Researcher: The target is a Type I restriction modification DNA specificity domain-containing protein from Bacteroidales.

Target sequence: MDAISGLIFNSMKNEKTILLGNVACISNGSGDVQDSDSIKRDGWYPFFDRSEEQKWFPTYSFNREAIIYAGEGQNFFPRYYKGKFALHQRCYAITDFCECLLPKYCLYFMNTLNSYFIRNAVGSTVPSLRMDMFQKAKIKIPTIERQQEIVSTLDALSLKCENEEIVRALYNTQKSYLLQQLFI

Starting binder: GESERRAAKRELRKGVNKMLREEKDGTYDSERTEREFKDLLQYLADRTSYTEDEVLTLLMEVIREVAA

Computed backbone of the complex, before any changes:
Amino acid sequence: MDAISGLIFNSMKNEKTILLGNVACISNGSGDVQDSDSIKRDGWYPFFDRSEEQKWFPTYSFNREAIIYAGEGQNFFPRYYKGKFALHQRCYAITDFCECLLPKYCLYFMNTLNSYFIRNAVGSTVPSLRMDMFQKAKIKIPTIERQQEIVSTLDALSLKCENEEIVRALYNTQKSYLLQQLFI
Amino acid sequence: GESERRAAKRELRKGVNKMLREEKDGTYDSERTEREFKDLLQYLADRTSYTEDEVLTLLMEVIREVAA
């Protein structure tokens, strides 16, 4: 999956590049983990923090289609959400995409930027991202039609990979069961 | 032509399938793969009249066929 997406974007060498900050808004959150909970309560909203664990928050600070990054870590991969959510004060949200940039295309493109973020992250104990790394991140922006084609293509591949994982898990379960039957 | 198109897609399909196999079995290497793809792009540039945009279209067709 990651290798193929890299192929697509690397084959666009002559495509126009633009700074991400010129085509989307980047902002930090304001939430604190101490106000969140791992168990969803009535009327609570998704809370995105530095971890992959889904947490919940009593209030929201965003009602947007968003690409979300942890501001700290060893690796920096985007998460996607559309709707009302709260965001940790050290996380970043990319929102308000201009008409020239599809959010899902941006998501797939930014999934290829881990090395860029790692190279630029600050600090040795817990590498941290800064606002300017998002503002100055370079993104290739082909036509909307081409962006739609890329999203459709990568969605299809992602579904295939997911289905193969499900089938492999089912096969391994069946194989274990059959081996047990043979040795009884 | 159609013959040129089929030959280009055949080479792209070999590359795509190899990468998918290497990701599954943990042998994927980004630096080697980048070099191999660069060589493939040069090969297509030498043997065909396809532009960068046309090669991308063919690549996406191949990926969709593999995903089907």
């Amino acid at each position: 999956m990651d290798a193929i997406s890299g192929l697509i974007f690397n084959s666009m060498k002559n495509e126009k590049t633009i700074l991400l900050g010129n085509v989307a808004c980047i902002s930090n959150g304001s939430g604190d983990v101490q106000d969140s909970d791992s168990i969803k309560r009535d009327g609570w909203y998704p809370f995105f923090d530095r971890s992959e664990e889904q947490k919940w928050f009593p209030t929201y600070s965003f009602n947007r289609e968003a690409i979300i990054y942890a501001g700290e870590g060893q690796n920096f991969f985007p998460r996607y959400y559309k709707g009302k959510f709260a965001l940790h004060q050290r996380c970043y949200a990319i929102t308000d995409f201009c008409e020239c940039l599809l959010p899902k295309y941006c998501l797939y493109f930014m999934n290829t930027l881990n090395s860029y973020f790692i190279r630029n992250a600050v600090g040795s104990t817990v590498p941290s991202l800064r606002m300017d790394m998002f503002q100055k991140a370079k993104i290739k922006i082909p036509t909307i039609e081409r962006q739609q084609e890329i999203v459709s293509t990568l969605d299809a591949l992602s579904l295939k990979c997911e289905n193969e994982e499900i089938v492999r898990a089912l096969y391994n379960t069946q194989k274990s069961y059959l081996l047990q039957q043979l040795f009884i | 032509g159609e013959s040129e198109r089929r030959a280009a897609k055949r080479e792209l399909r070999k590359g795509v399938n190899k990468m998918l196999r290497e990701e599954k079995d943990g042998t994927y290497d980004s630096e080697r793969t980048e070099r191999e793809f660069k060589d493939l792009l040069q090969y297509l540039a030498d043997r065909t009249s396809y532009t960068e945009d046309e090669v991308l279209t063919l690549l996406m067709e191949v990926i969709r066929e593999v995903a089907a």

Modeller: All structures and outcomes here are computational predictions, judged at the binding interface rather than measured.

Researcher: Tell me if changing the binder's Ala67 to Leu compromises binding.

Modeller: It doesn't; predicted binding strengthens. On helix 3, alanine touches the target's Ala156 and Lys160, whereas leucine reaches Leu157 and hydrogen-bonds to Lys160 through its backbone. The larger side chain probably covers this hydrophobic spot better. This becomes the current lead.

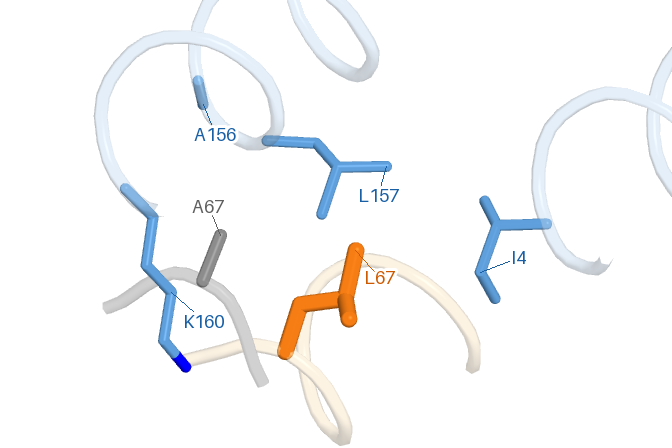
Ala67 to Leu, with the old side chain gray, the new one orange, and target Ala156, Leu157 and Lys160 blue. Only one of the repeated predictions is pictured each time, with dashes for its possible hydrogen bonds; some don't hold up in repeat predictions, and the text doesn't count them.

Researcher: True or false: Glu23 to Gln with Leu59 to Arg weakens binding.

Modeller: True, it is predicted to be far weaker, and no reliable pose emerges. Glu23 on helix 1 normally hydrogen-bonds to the target backbone at Met1 and Ala3, while Leu59 on helix 3 meets target Leu7. Burying arginine there could be costly, but either substitution may be responsible.

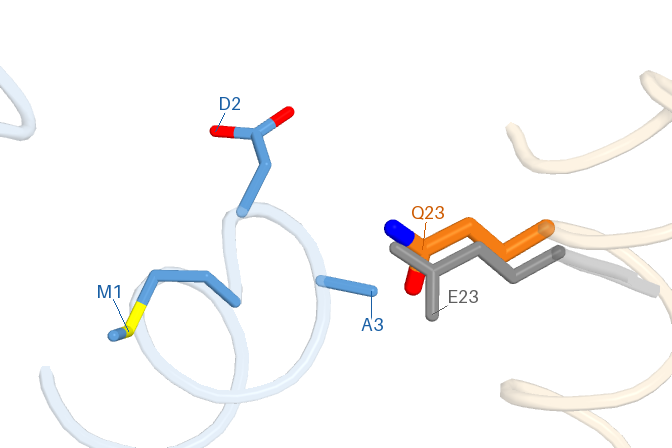
Glu23 to Gln beside target Met1, Asp2 and Ala3.

Researcher: Is Thr57 to Ser something I'd regret ordering?

Modeller: Probably; modelled binding gets worse. Both side chains hydrogen-bond from helix 3 to target Arg146, so that contact doesn't explain the decline.

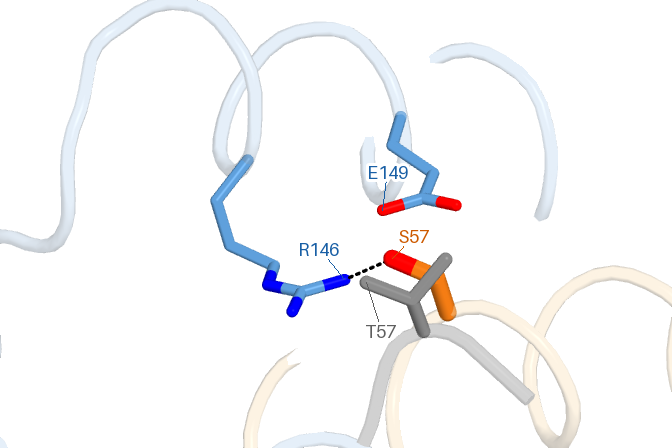
Thr57 to Ser near target Arg146 and Glu149.

Researcher: Should I expect Leu41 to Lys with Ile63 to Ala to boost binding?

Modeller: No, expect a decline. Position 41 on helix 2 loses its contact with target Ser11. On helix 3, Ile63 nestles against target Ile4, Leu7 and Ile8, while alanine only grazes Ile4 and Thr153. Lost packing at either position could account for it.

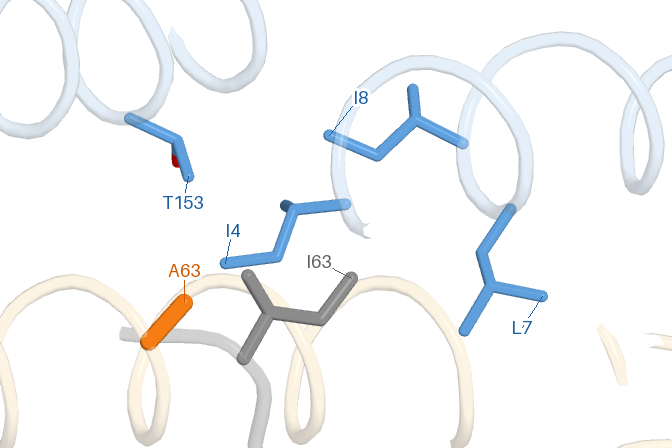
Ile63 to Ala among target Ile4, Leu7, Ile8 and Thr153.

Researcher: Tell me if Leu56 to Met with Leu67 to Ala compromises binding.

Modeller: Yes, severely, in the prediction. Met56 on helix 3 keeps leucine's contacts with target Ser11 and Arg146 and adds Ile8, and position 67 keeps its partners. Undoing the earlier gain probably contributes, but the contacts don't explain so large a drop.

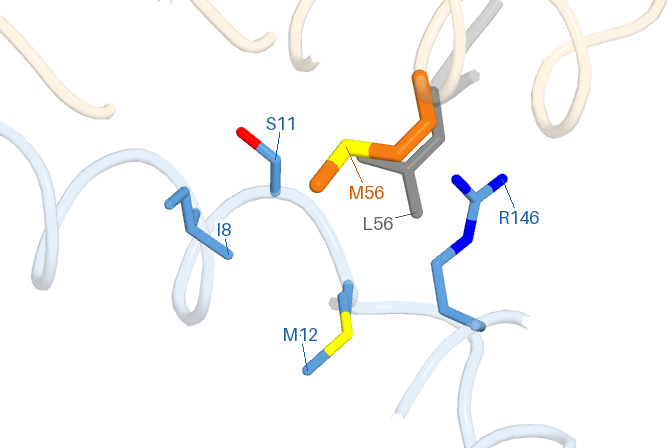
Leu56 to Met with target Ile8, Ser11, Met12 and Arg146.

Researcher: True or false: Met19 to Glu with Leu56 to Asp makes a weaker binder.

Modeller: True, computed binding is much weaker, and the binder's placement is uncertain. In the current lead, Met19 on helix 1 covers target Ala3, Ile4 and Leu7, and Leu56 rests against target Ser11 and Arg146. Carboxylates are costly to pull out of water, which may make them poor replacements.

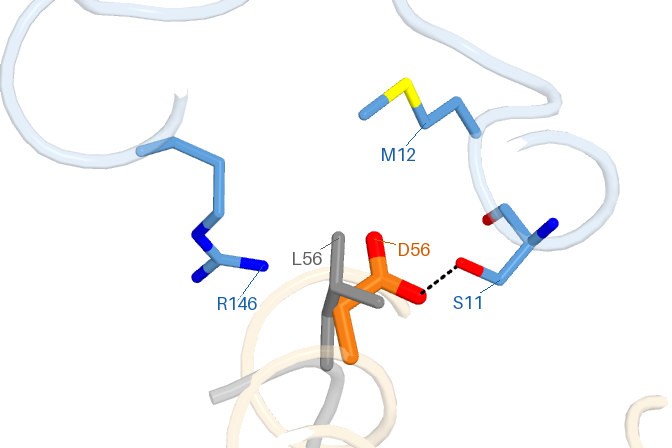
Leu56 to Asp near target Ser11, Met12 and Arg146.

Researcher: Would I regret ordering Val66 to Ile?

Modeller: Probably; predicted binding gets far worse. Near the end of helix 3, valine has no consistent partner and isoleucine only brushes target Lys160. Elsewhere, binder Glu23 loses its hydrogen bond to target Ala3, but nothing local explains the size of the effect.

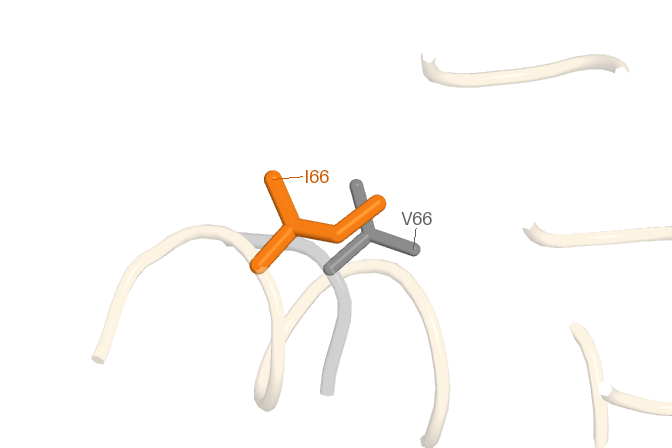
Val66 to Ile, with no target residue near enough to draw.

Researcher: Should I expect a boost from Leu59 to Met with Arg64 to Tyr?

Modeller: No, expect weaker binding. Met59 still touches target Leu7. On helix 3, Tyr64 stays against target Thr153 but gives up arginine's hydrogen bond to it and the salt bridge to Glu149. Those losses are a plausible cause, though this step doesn't separate the substitutions.

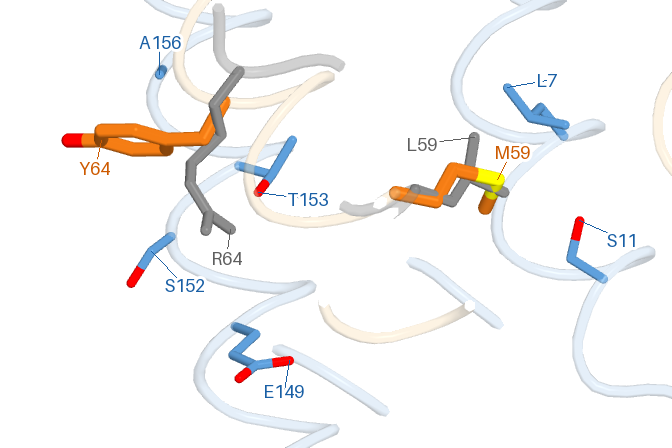
Arg64 to Tyr and Leu59 to Met, with target Leu7, Glu149 and Thr153.

Researcher: Tell me if Lys38 to Leu with Leu59 to Ser compromises binding.

Modeller: Yes, modelled binding falls steeply, leaving no trustworthy pose. Beforehand, Lys38 on helix 2 only skims target Lys13, while Leu59 lies against target Leu7. A small, polar serine may leave that leucine poorly covered, although Leu38 could also contribute.

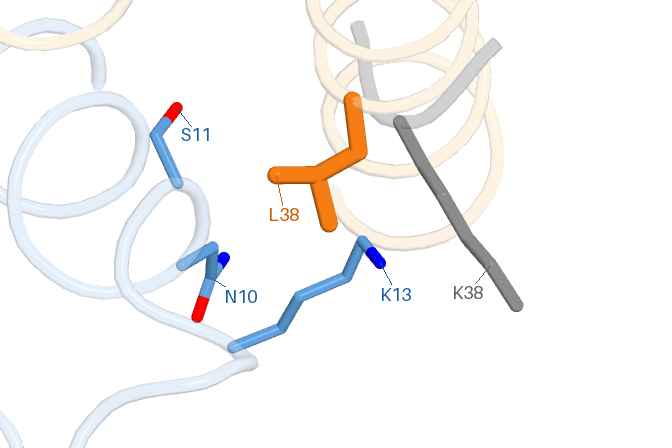
Lys38 to Leu, overlaid on the earlier pose, near target Asn10, Ser11 and Lys13.

Researcher: True or false: Thr57 to Glu with Ile63 to Trp weakens binding.

Modeller: True, greatly so in the prediction, with no dependable binding arrangement. Thr57 normally hydrogen-bonds to target Arg146, and Ile63 fits against target Ile4, Leu7 and Ile8. Tryptophan may be too bulky there, but its effect can't be separated from glutamate's.

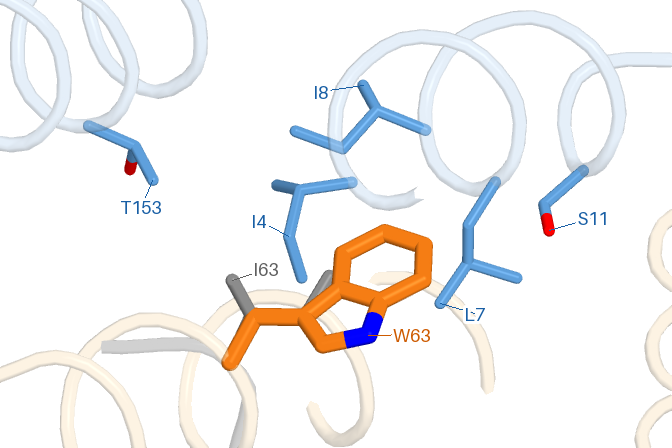
Ile63 to Trp, overlaid on the earlier pose, among target Ile4, Leu7 and Ile8.

Researcher: Is Lys38 to Glu something I'd regret, binding-wise?

Modeller: Probably; computed binding worsens. Glutamate makes fuller contact with target Lys13 than lysine does, and opposite charges should suit each other, so the local contacts don't account for this result.

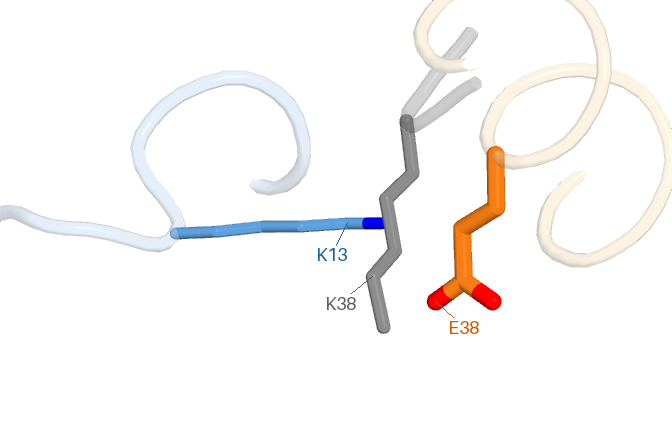
Lys38 to Glu beside target Lys13.

Researcher: Should I expect Phe37 to Tyr with Leu59 to Met to boost binding?

Modeller: No, a decline is predicted. Position 37 on helix 2 and position 59 both stay against target Leu7, but binder Met19 loses contact with target Ala3 and Ile4. Either substitution might disturb the neighbouring hydrophobic packing.

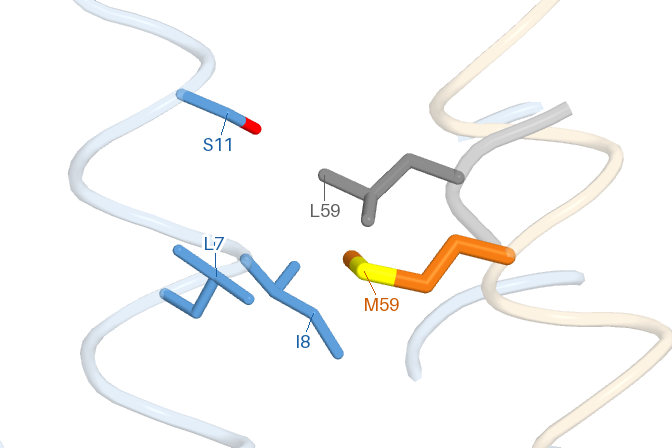
Leu59 to Met with target Leu7, Ile8 and Ser11.

Researcher: Tell me if Met19 to Tyr with Lys38 to Glu compromises binding.

Modeller: It doesn't; modelled binding strengthens. Tyr19 keeps only target Leu7 among methionine's partners, while Glu38 forms a salt bridge with target Lys13. Since Glu38 alone does worse, tyrosine appears to make the difference, by itself or by helping that bridge form. Both substitutions enter the current lead.

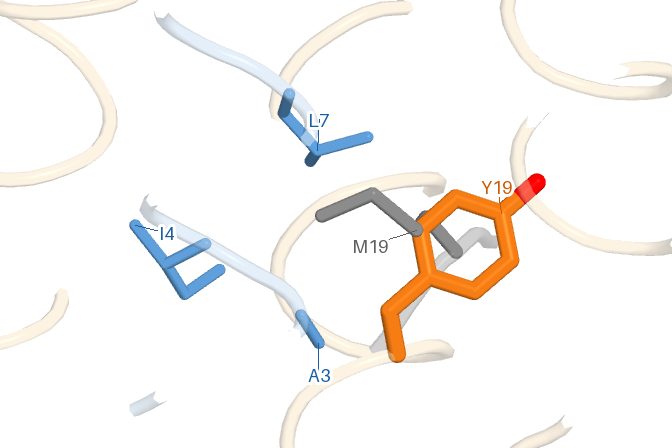
Met19 to Tyr near target Ala3, Ile4 and Leu7.

Researcher: True or false: Thr57 to Ser makes this new lead a weaker binder.

Modeller: False; predicted binding barely shifts. The hydrogen bond to target Arg146 again survives, so serine's earlier cost seems to depend on the surrounding design. The current lead keeps threonine.

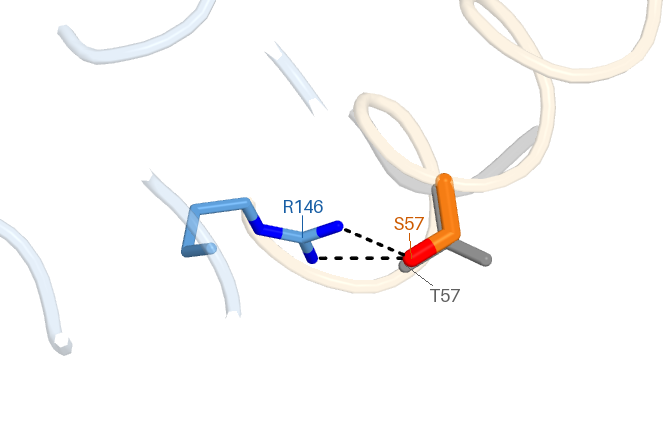
Thr57 to Ser beside target Arg146.

Researcher: Would I regret ordering Glu34 to Tyr with Arg64 to Ser?

Modeller: Not really; computed binding is about the same, though the pose moves. On helix 2, Glu34 hardly reaches target Asn10, whereas tyrosine hydrogen-bonds to it and lies across Ala3, Gly6 and Leu7. Ser64 loses arginine's hydrogen bond to target Thr153. Gains and losses may cancel, and neither substitution is kept.

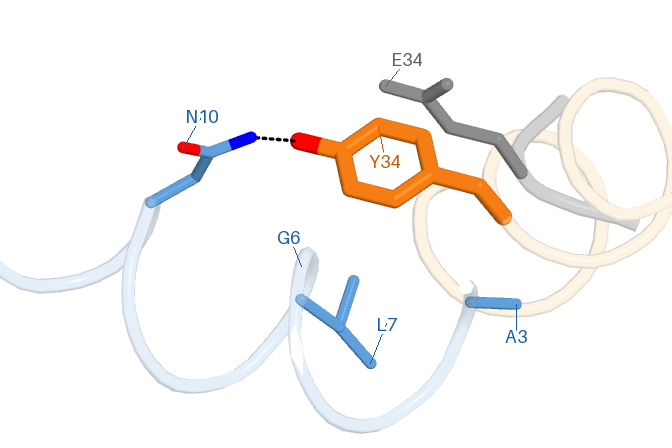
Glu34 to Tyr, with the old binder overlaid on the new pose, near target Ala3, Gly6, Leu7 and Asn10.

Researcher: Should I expect Glu34 to Trp with Leu67 to Phe to boost binding?

Modeller: No, expect a large decline. Trp34 settles against target Asn10. Phe67 still touches target Leu157 and Lys160, but loses Ala156 and the hydrogen bond from its own backbone to Lys160. A rigid ring may fit there less well than leucine, though tryptophan could share the blame.

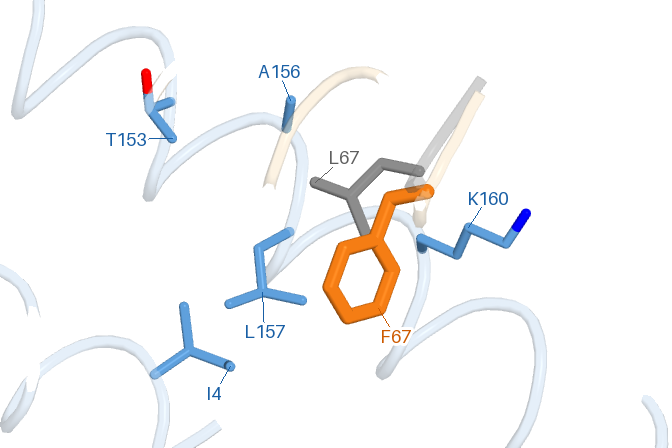
Leu67 to Phe among target Ala156, Leu157 and Lys160.

Researcher: Tell me if Glu23 to Ile with Arg47 to Asn compromises binding.

Modeller: It doesn't; predicted binding improves, with a shifted pose. Glu23 hydrogen-bonds to the backbone of the target's first three residues but sits near the like-charged Asp2. Ile23 instead meets target Cys161 and Glu164, and its backbone hydrogen-bonds to Arg168. Binder Tyr19 now hydrogen-bonds to target Asp2 and touches Ile4 and Leu157. Reduced repulsion and new packing may explain the gain. Position 47 on helix 2 has no lasting target contact either way, but could act indirectly. Both substitutions are kept.

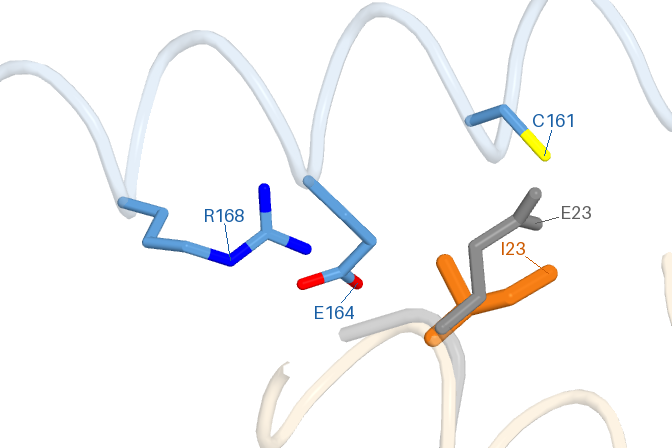
Glu23 to Ile, with the old binder overlaid on the new pose, near target Cys161, Glu164 and Arg168.

Researcher: Which design comes out best overall?

Modeller: The one combining Met19 to Tyr, Glu23 to Ile, Lys38 to Glu, Arg47 to Asn and Ala67 to Leu. It is predicted to bind far better than the start, with a confidently modelled interface.

Final binder: GESERRAAKRELRKGVNKYLREIKDGTYDSERTEREFEDLLQYLADNTSYTEDEVLTLLMEVIREVLA

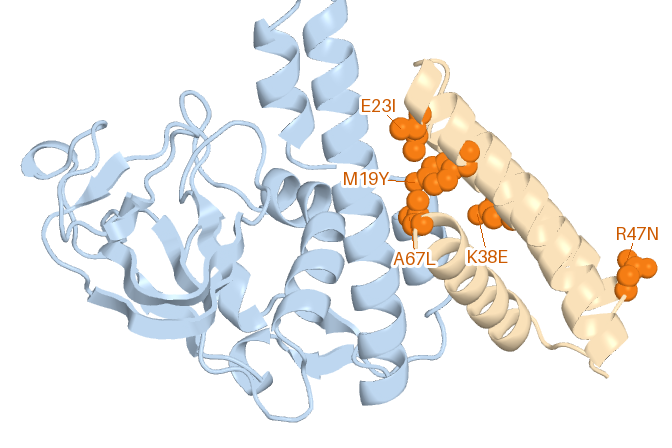
The final complex, with the target pale blue, the binder pale orange and the substituted side chains as orange spheres.

Researcher: So what does this target want from a binder?

Modeller: The predictions favor a hydrophobic face over target Ile4, Leu7, Ile8 and Leu157, supplied by binder Tyr19, Phe37, Leu41, Leu56, Met60, Ile63 and Leu67. Leucine at 67 is the one gain from a single-substitution step. Tyr19 and Ile23 each arrive with a second substitution, and Glu38 ends up against target Leu7, without its salt bridge.

Around that face, the favored design keeps polar partners: binder Asp53 and Thr57 for target Arg146, Arg64 for target Glu149 and Thr153, Glu34 for target Asn10, and Tyr19 and Tyr28 for target Asp2.

The predictions argue against charges at binder positions 19, 41, 56 and 59, serine at 59, much smaller or larger residues at 63, and phenylalanine at 67, although all that evidence comes from paired substitutions. Even conservative changes need care, since Val66 to Ile alone sharply lowers predicted binding.